# Substitutions in an antibody Fv against ribosomal protein bL17

The target is bacterial large ribosomal subunit protein bL17: MIKNTGHRKLGKTGSHRRAMLNNMATSIILHEQVETTVAKAKEVRRVVDNLVTLAKNGQNLQVKDTLKDKVAYKKLFEVLASRYEKRPGGFTRIYRAGKRPGDNAEVAIIKLVD

The starting Fv, with heavy (H:) and light (L:) chains each numbered sequentially: VH: QVQLQESGPGLVKPSETLSLTCTVSGGSISDDKYDWGWIRQPPGKGLEWIGSIDGDGTTFYNPSLKSRVTISVDTSKNQFSLKMNSMTAADTAVYYCARERPVVISIPKITISAWPIYWGQGTLVTVSS VL: QSALTQPPSVSGAPGQRVAISCTGSSANIEAGPLIHWYQQLPRTAPKLLIYGSGKRPSGVPDRFSGSQSGTSASLVITGLQPEDEADYFCQSYHNKRDVHVFGTGTKVTVL

In silico complex, binder last:
Amino acid sequence: MIKNTGHRKLGKTGSHRRAMLNNMATSIILHEQVETTVAKAKEVRRVVDNLVTLAKNGQNLQVKDTLKDKVAYKKLFEVLASRYEKRPGGFTRIYRAGKRPGDNAEVAIIKLVD
Amino acid sequence: QVQLQESGPGLVKPSETLSLTCTVSGGSISDDKYDWGWIRQPPGKGLEWIGSIDGDGTTFYNPSLKSRVTISVDTSKNQFSLKMNSMTAADTAVYYCARERPVVISIPKITISAWPIYWGQGTLVTVSS
Amino acid sequence: QSALTQPPSVSGAPGQRVAISCTGSSANIEAGPLIHWYQQLPRTAPKLLIYGSGKRPSGVPDRFSGSQSGTSASLVITGLQPEDEADYFCQSYHNKRDVHVFGTGTKVTVL
Repeated sequence: MIKNTGHRKLGKTGSHRRAMLNNMATSIILHEQVETTVAKAKEVRRVVDNLVTLAKNGQNLQVKDTLKDKVAYKKLFEVLASRYEKRPGGFTRIYRAGKRPGDNAEVAIIKLVD
Repeated sequence: QVQLQESGPGLVKPSETLSLTCTVSGGSISDDKYDWGWIRQPPGKGLEWIGSIDGDGTTFYNPSLKSRVTISVDTSKNQFSLKMNSMTAADTAVYYCARERPVVISIPKITISAWPIYWGQGTLVTVSS
Repeated sequence: QSALTQPPSVSGAPGQRVAISCTGSSANIEAGPLIHWYQQLPRTAPKLLIYGSGKRPSGVPDRFSGSQSGTSASLVITGLQPEDEADYFCQSYHNKRDVHVFGTGTKVTVL
């Protein structure tokens, strides 16, 4: 069974979904909040929480596997790792925003915690 | 109808840790529409928010208390808990648990409103030698 | 942290109108646009009275009304009754800091 992500390349639906989630994680790091669906917010929360944990532990190579954007990478290590030094986990919040006109799925806002 | 009930000791010695539990009935603590909060009220004084937790375990705290507060959730017991270290006489208060409703009220400048909807009955905690 | 400012007390005779203000300080300008109100009867927990600036939960009499302009809000009680004698608190959510901010509280006395 092929799972569509709405942006398709011949072959692998899973790699398209991973790329979408990585791009969304990048946006969350850069802008500190993103509008998406509830389902995608829950998935990308895991990606972001893992990236922050890796950065706090100084694991640069593993972060580069996921986070290609140079500005986001720098912010993760230089700003966010310090901000969350004493927080053991749970670096994002998800807020429900209801259904908007034209959307079939419930909209969510995912934010970095302060 | 959701109900919240605080439990824990009413007396804590100075420098010791307060530990309170809120038991939720008539609803699920995992419901991702709600946050779960702790609020306190010193005798004869106003309300002070301590902190909150969502159903996925993400916490946020009052900055003035953050260094000594831990909130946790136990989904198997439908409970959330407060631990507050280094208690002093100034921490004597009625402690309430609450169910909170966060909603997005504005887009594209994302604006959130959040408020306690239902409160527990409260439990008095006295910090005394 | 900063609180929302309320008068410490207001009073009125039965049947009269009283109003309670709730005003944000400069630190609370970023709190969020909506003010909520709670009634706390003596020796009881607070109870949601008005939410979303002016909405009443089921069971709250229509003599309670709320309004808001910017960071200033007002709770009005018309037809004041003896059971309205209580403490009243406003509350807002500070978006930048993700914190709840409560008002200083107002005691309503029914004469």

All structures and binding effects described here are computed predictions, and none is an experimental result.

## Trial 1: arginine for H:Asp32, aspartate for H:Pro102, valine for H:Ile112

With arginine in place of H:Asp32, aspartate in place of H:Pro102 and valine in place of H:Ile112, predicted affinity falls sharply. In the starting design, H:Asp32 of CDR-H1 forms salt bridges with target Lys42 and Arg96, while the two CDR-H3 residues rest against target Tyr95. The variant has no reliable pose. Repulsion between arginine and its basic neighbours is plausible, but any of the three substitutions could contribute.

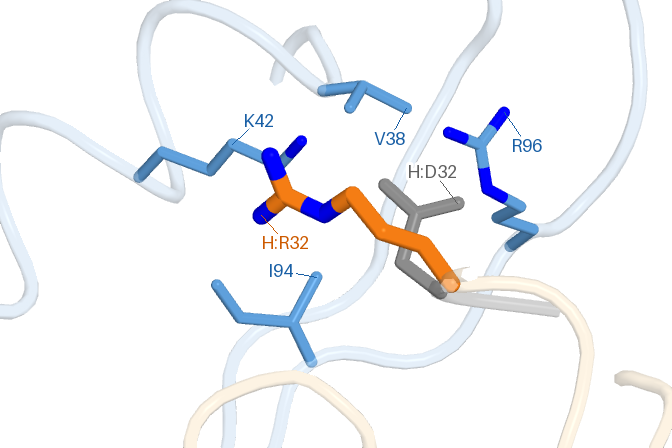
Arginine (orange) in place of H:Asp32 (gray), laid onto the earlier pose beside target Lys42 and Arg96 (blue). The close-ups each come from a single predicted structure, whose polar contacts are dashed; the text counts only contacts that most of the models share.

## Trial 2: glutamine for H:Thr58

Glutamine in place of H:Thr58 brings a large fall in predicted affinity. This CDR-H2 threonine lies against target Gly90 and hydrogen bonds to the backbone of target Thr92. A longer polar side chain may fit poorly so near the backbone, though the variant's contacts are uncertain.

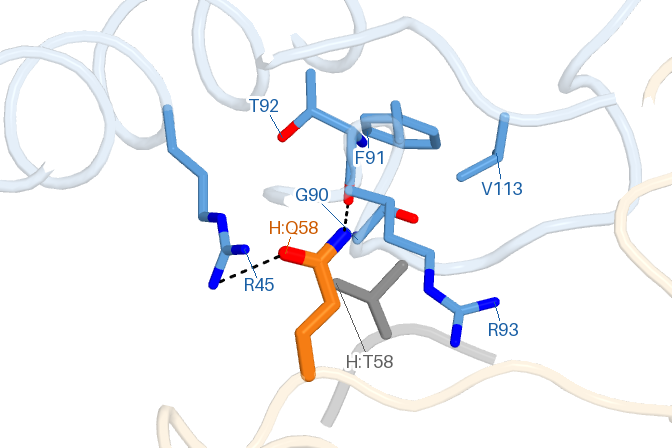
Glutamine in place of H:Thr58, with target Gly90, Thr92 and Arg93.

## Trial 3: methionine for H:Val104

Predicted affinity falls with methionine in place of H:Val104. The CDR-H3 valine covers a hydrophobic patch of target Tyr95, Ala97 and Ile109. Methionine cannot be placed with confidence, but since it is also nonpolar, the patch may prefer valine's compact shape.

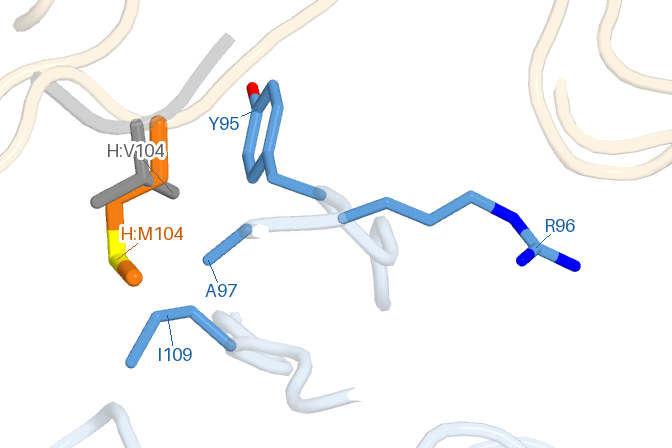
Methionine in place of H:Val104, near target Tyr95, Ala97 and Ile109.

## Trial 4: tyrosine for H:Asp32

With tyrosine in place of H:Asp32, predicted affinity falls steeply. A neutral ring cannot reproduce the salt bridges to target Lys42 and Arg96. No dependable pose emerges, so lost charge and added bulk both remain possible causes.

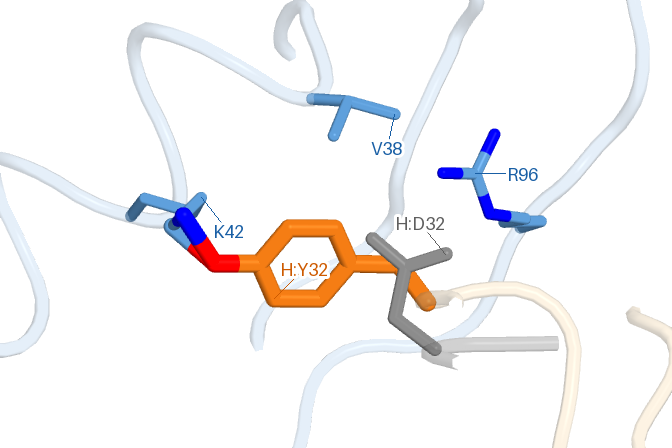
Tyrosine in place of H:Asp32, with target Val38, Lys42 and Arg96.

## Trial 5: glutamine for H:Lys33

Glutamine in place of H:Lys33 leaves predicted affinity about the same and is not kept. Both side chains lean on target Arg96 from CDR-H1, suggesting that the lysine's charge matters little.

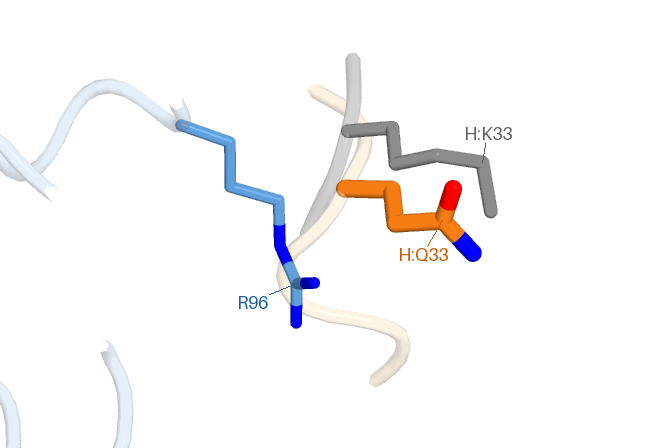
Glutamine in place of H:Lys33, beside target Arg96.

## Trial 6: arginine for H:Lys33

Predicted affinity holds steady with arginine in place of H:Lys33. Arginine preserves the charge and the contact with target Arg96 but finds no new partner, and lysine stays.

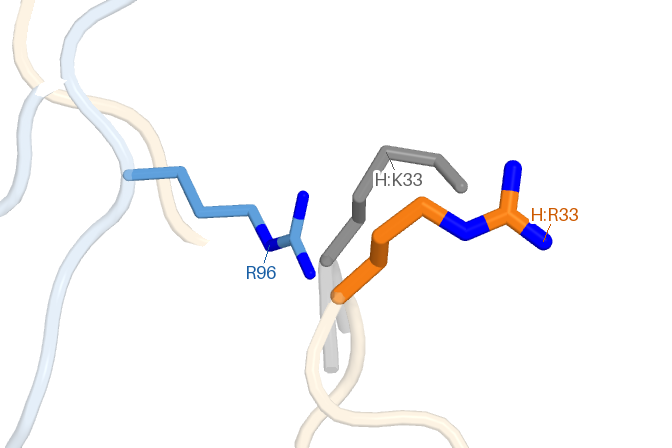
Arginine in place of H:Lys33, beside target Arg96.

## Trial 7: arginine for H:Asp32, valine for H:Ile112, serine for L:Asp98

This trial puts arginine in place of H:Asp32, valine in place of H:Ile112 and serine in place of L:Asp98, and predicted affinity falls sharply. L:Asp98, in CDR-L3, ordinarily forms a salt bridge with target Lys111 and a hydrogen bond with target Tyr95. The variant thus removes two acids facing basic residues and shortens a side chain touching Tyr95. Poorer charge matching is a likely cause, although there is no trustworthy pose to inspect.

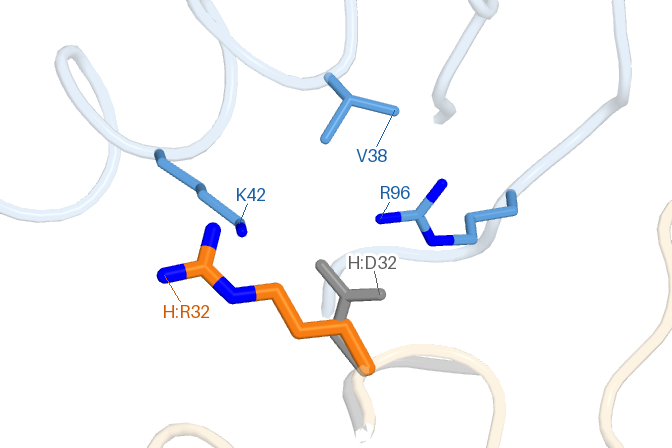
Arginine in place of H:Asp32, laid onto the earlier pose near target Lys42 and Arg96.

## Trial 8: asparagine for L:Tyr93

With asparagine in place of L:Tyr93, predicted affinity is essentially unchanged. The CDR-L3 tyrosine's hydrogen bond to target Tyr95 disappears, and asparagine makes no lasting contact, while L:Asp98 gains a salt bridge to target Arg93. Either the hydrogen bond is worth little or the new bridge may offset it. The substitution is not kept.

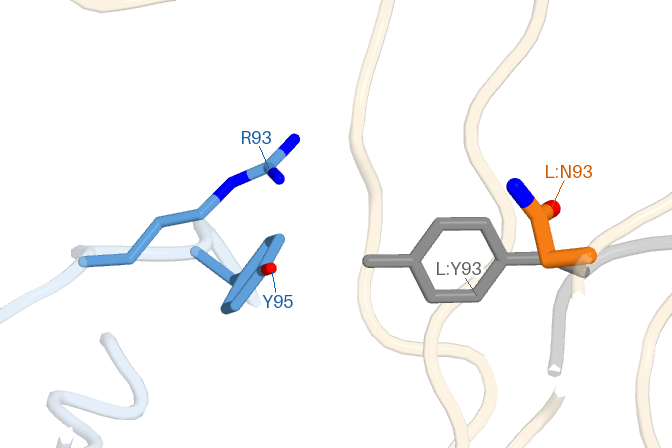
Asparagine in place of L:Tyr93, with target Arg93 and Tyr95.

## Trial 9: glutamate for H:Asp32, tyrosine for L:Arg97, threonine for L:Asp98

With glutamate in place of H:Asp32, tyrosine in place of L:Arg97 and threonine in place of L:Asp98, predicted affinity falls. Glutamate keeps the charge facing target Lys42 and Arg96 but is longer, and L:Arg97 had only grazed target Asp114. Losing the acid opposite target Lys111 may matter, though an uncertain pose leaves the cause open. The starting Fv remains the best design so far.

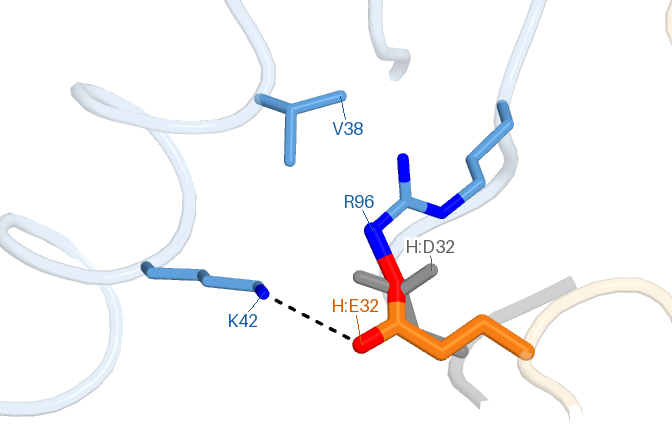
Glutamate in place of H:Asp32, near target Lys42 and Arg96.

## Trial 10: isoleucine for H:Thr58

Isoleucine in place of H:Thr58 brings a large rise in predicted affinity. It gives up the hydrogen bond to target Thr92, keeps the contact with Gly90 and adds packing against Arg93. Isoleucine branches close to the backbone as threonine does, whereas glutamine does not, so the site may favor that shape with more nonpolar surface.

Elsewhere, H:Asp32 settles against target Arg96 but loses its bridge to Lys42, H:Lys33 leaves target Arg96, and H:Asp54 loses its bridge to target Arg45. Despite those losses, this becomes the best design so far.

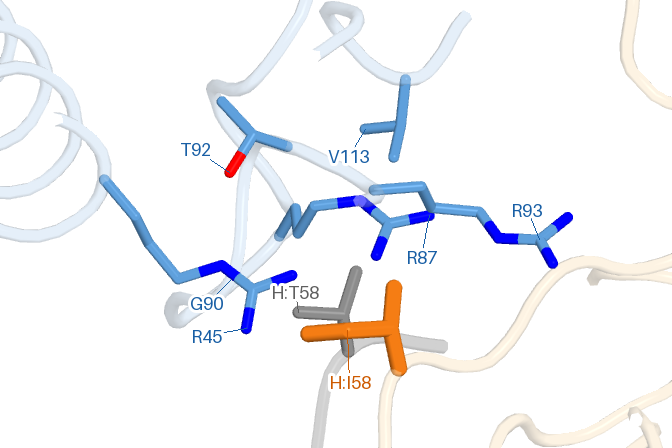
Isoleucine in place of H:Thr58, with target Gly90, Thr92 and Arg93.

## Trial 11: serine for H:Asp32, glycine for H:Asp54, tryptophan for H:Val104

Serine in place of H:Asp32, glycine in place of H:Asp54 and tryptophan in place of H:Val104 together make predicted affinity fall steeply. The aspartates had paired with target Arg96 and Arg93 respectively, and valine had touched target Ala97 and Ile109. Lost salt bridges and crowding by the large ring are both plausible, but the variant yields no convincing pose.

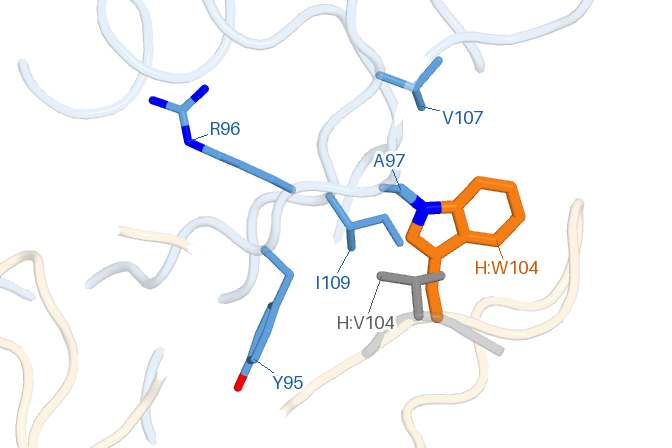
Tryptophan in place of H:Val104, near target Tyr95, Ala97 and Ile109.

## Trial 12: glutamine for L:Asp98

With glutamine in place of L:Asp98, predicted affinity falls sharply. The salt bridge to target Lys111 and hydrogen bond to Tyr95 give way to contact with target Asp114, including a hydrogen bond to its backbone. L:Asn95 also loses its backbone hydrogen bond to Lys111, and H:Ile58 its packing against target Arg93.

H:Asp32 regains its bridge to target Lys42 and H:Val104 adds a backbone hydrogen bond with target Arg96, but these do not compensate. This single substitution suggests that a negative charge opposite Lys111 is important.

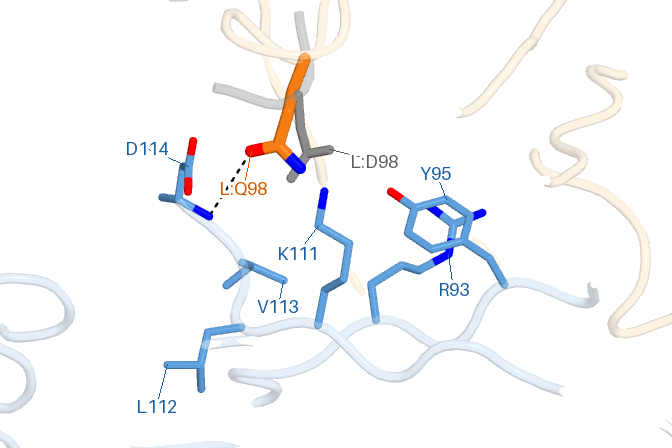
Glutamine in place of L:Asp98, with target Tyr95, Lys111 and Asp114.

## Trial 13: tyrosine for H:Lys33, leucine for H:Phe60, arginine for L:Lys96

This trial puts tyrosine in place of H:Lys33, leucine in place of H:Phe60 and arginine in place of L:Lys96, and predicted affinity rises. Where H:Lys33 had no stable contact, tyrosine lies against target Arg96 and Glu106 and hydrogen bonds to the latter. Leucine maintains the CDR-H2 packing against target Arg93. L:Lys96 had brushed target Lys111 and Asp114, and arginine brushes only Asp114.

In addition, H:Asp32 bridges to target Lys42 again, H:Asp54 gains packing against Arg93, and L:Tyr93 hydrogen bonds to target Tyr95. The new ring and hydroxyl offer a reasonable explanation, but their effect is not isolated. All three substitutions are carried forward.

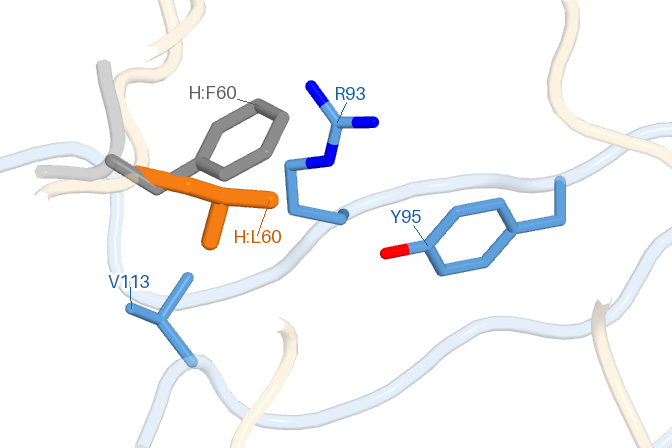
Leucine in place of H:Phe60, with target Arg93, Tyr95 and Val113.

## Trial 14: tryptophan for H:Tyr33, asparagine for H:Asp54, glutamate for H:Ile112

With tryptophan in place of H:Tyr33, asparagine in place of H:Asp54 and glutamate in place of H:Ile112, predicted affinity falls a long way. The variant removes the hydroxyl facing target Glu106, neutralizes a partner of target Arg93 and puts a charge where isoleucine met target Tyr95. Each could hurt, and the pose is too uncertain to distinguish them.

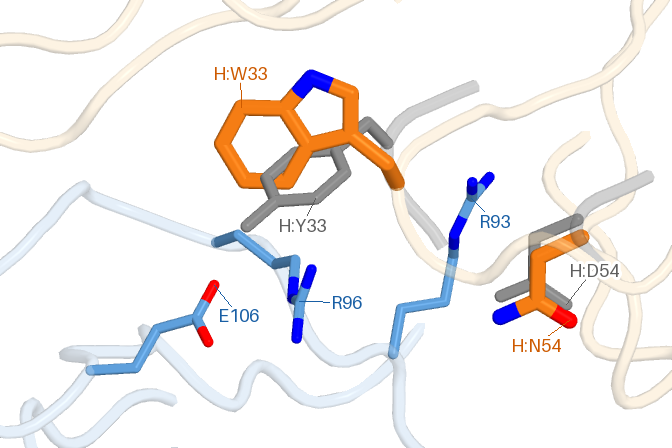
Tryptophan in place of H:Tyr33 and asparagine in place of H:Asp54, with target Arg93, Arg96 and Glu106.

## Trial 15: tyrosine for H:Ser106, proline for H:Ile110, phenylalanine for L:Tyr93

Tyrosine in place of H:Ser106, proline in place of H:Ile110 and phenylalanine in place of L:Tyr93 together make predicted affinity rise. The CDR-H3 serine had no consistent partner, whereas tyrosine reaches target Glu35 and Ala97 and hydrogen bonds to Glu35, which H:Ile107 no longer touches. Proline keeps the contact with target Ile109 but loses Gln33. Phenylalanine, lacking a hydroxyl, gives up the hydrogen bond to target Tyr95 and only skims it.

The added tyrosine contacts may help, and proline may stiffen the loop, but neither is tested alone. All three join the best design so far.

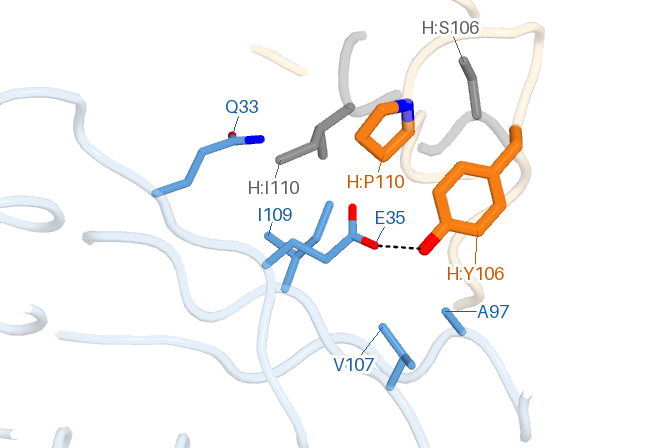
Proline in place of H:Ile110 and tyrosine in place of H:Ser106, with target Glu35, Ala97 and Ile109.

## Trial 16: lysine for H:Tyr33, tyrosine for H:Asp35, asparagine for L:Asp98

With lysine in place of H:Tyr33, tyrosine in place of H:Asp35 and asparagine in place of L:Asp98, predicted affinity falls steeply. Lysine loses the contacts with target Arg96 and Glu106. In CDR-H1, H:Tyr35 trades a salt bridge to target Arg93 for packing against Arg93 and Tyr95 and a hydrogen bond to the Ile94 backbone. Asparagine still touches target Lys111, but replaces that salt bridge with hydrogen bonds to Lys111 and the Leu112 backbone.

H:Ser52 gains hydrogen bonds to target Arg93 and H:Ile58 meets target Arg45, while H:Asp54 loses its packing against Arg93. The new neutral contacts apparently cannot repay the combined loss of charge pairs and H:Tyr33.

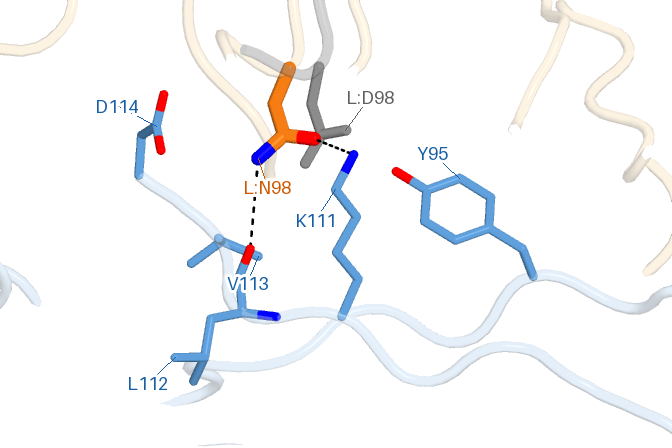
Asparagine in place of L:Asp98, near target Lys111 and Leu112.

## Trial 17: serine for L:Asn95

Serine in place of L:Asn95 leaves predicted affinity about level. Both residues hydrogen bond to target Lys111 through the CDR-L3 backbone, which probably explains the tolerance. Asparagine stays.

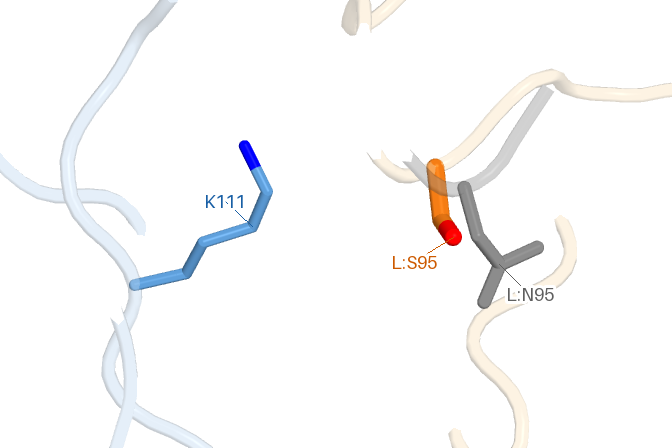
Serine in place of L:Asn95, beside target Lys111.

## The final design and what the predictions favor

The overall best is the design from trial 15, with predicted affinity far above the start and a confidently modelled interface: VH: QVQLQESGPGLVKPSETLSLTCTVSGGSISDDYYDWGWIRQPPGKGLEWIGSIDGDGITLYNPSLKSRVTISVDTSKNQFSLKMNSMTAADTAVYYCARERPVVIYIPKPTISAWPIYWGQGTLVTVSS VL: QSALTQPPSVSGAPGQRVAISCTGSSANIEAGPLIHWYQQLPRTAPKLLIYGSGKRPSGVPDRFSGSQSGTSASLVITGLQPEDEADYFCQSFHNRRDVHVFGTGTKVTVL

Its new residues are H:Tyr33, H:Ile58, H:Leu60, H:Tyr106, H:Pro110, L:Phe93 and L:Arg96.

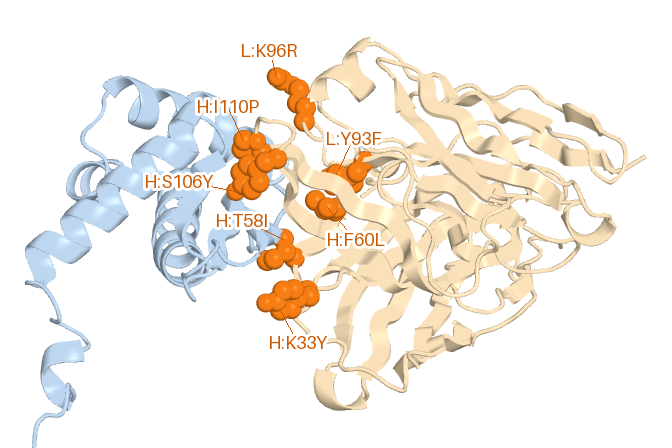
The final complex, with the target pale blue, the binder pale orange and side chains that differ from the start as orange spheres.

The predictions favor aspartates facing the target's basic residues: H:Asp32 at Lys42 and Arg96, H:Asp35 and H:Asp54 at Arg93, and L:Asp98 at Lys111. Single substitutions support this for H:Asp32 and L:Asp98, while the other two change only in combinations. H:Asp56 pairs with target Arg45 but is untested.

They also favor compact nonpolar side chains, most clearly H:Ile58 against target Gly90 and Arg93, and H:Val104 over target Tyr95, Ala97 and Ile109. H:Pro102 and H:Ile112 add packing around Tyr95. H:Tyr33 and H:Tyr106 combine ring contacts with hydrogen bonds to target Glu106 and Glu35, although each arrives with other substitutions.

The models argue against neutralizing or reversing the interface acids, even in exchange for new hydrogen bonds, and against glutamine at H:58 or longer side chains at H:104. Charges in the packing around target Tyr95 also look unfavorable, though that evidence comes only from combined substitutions.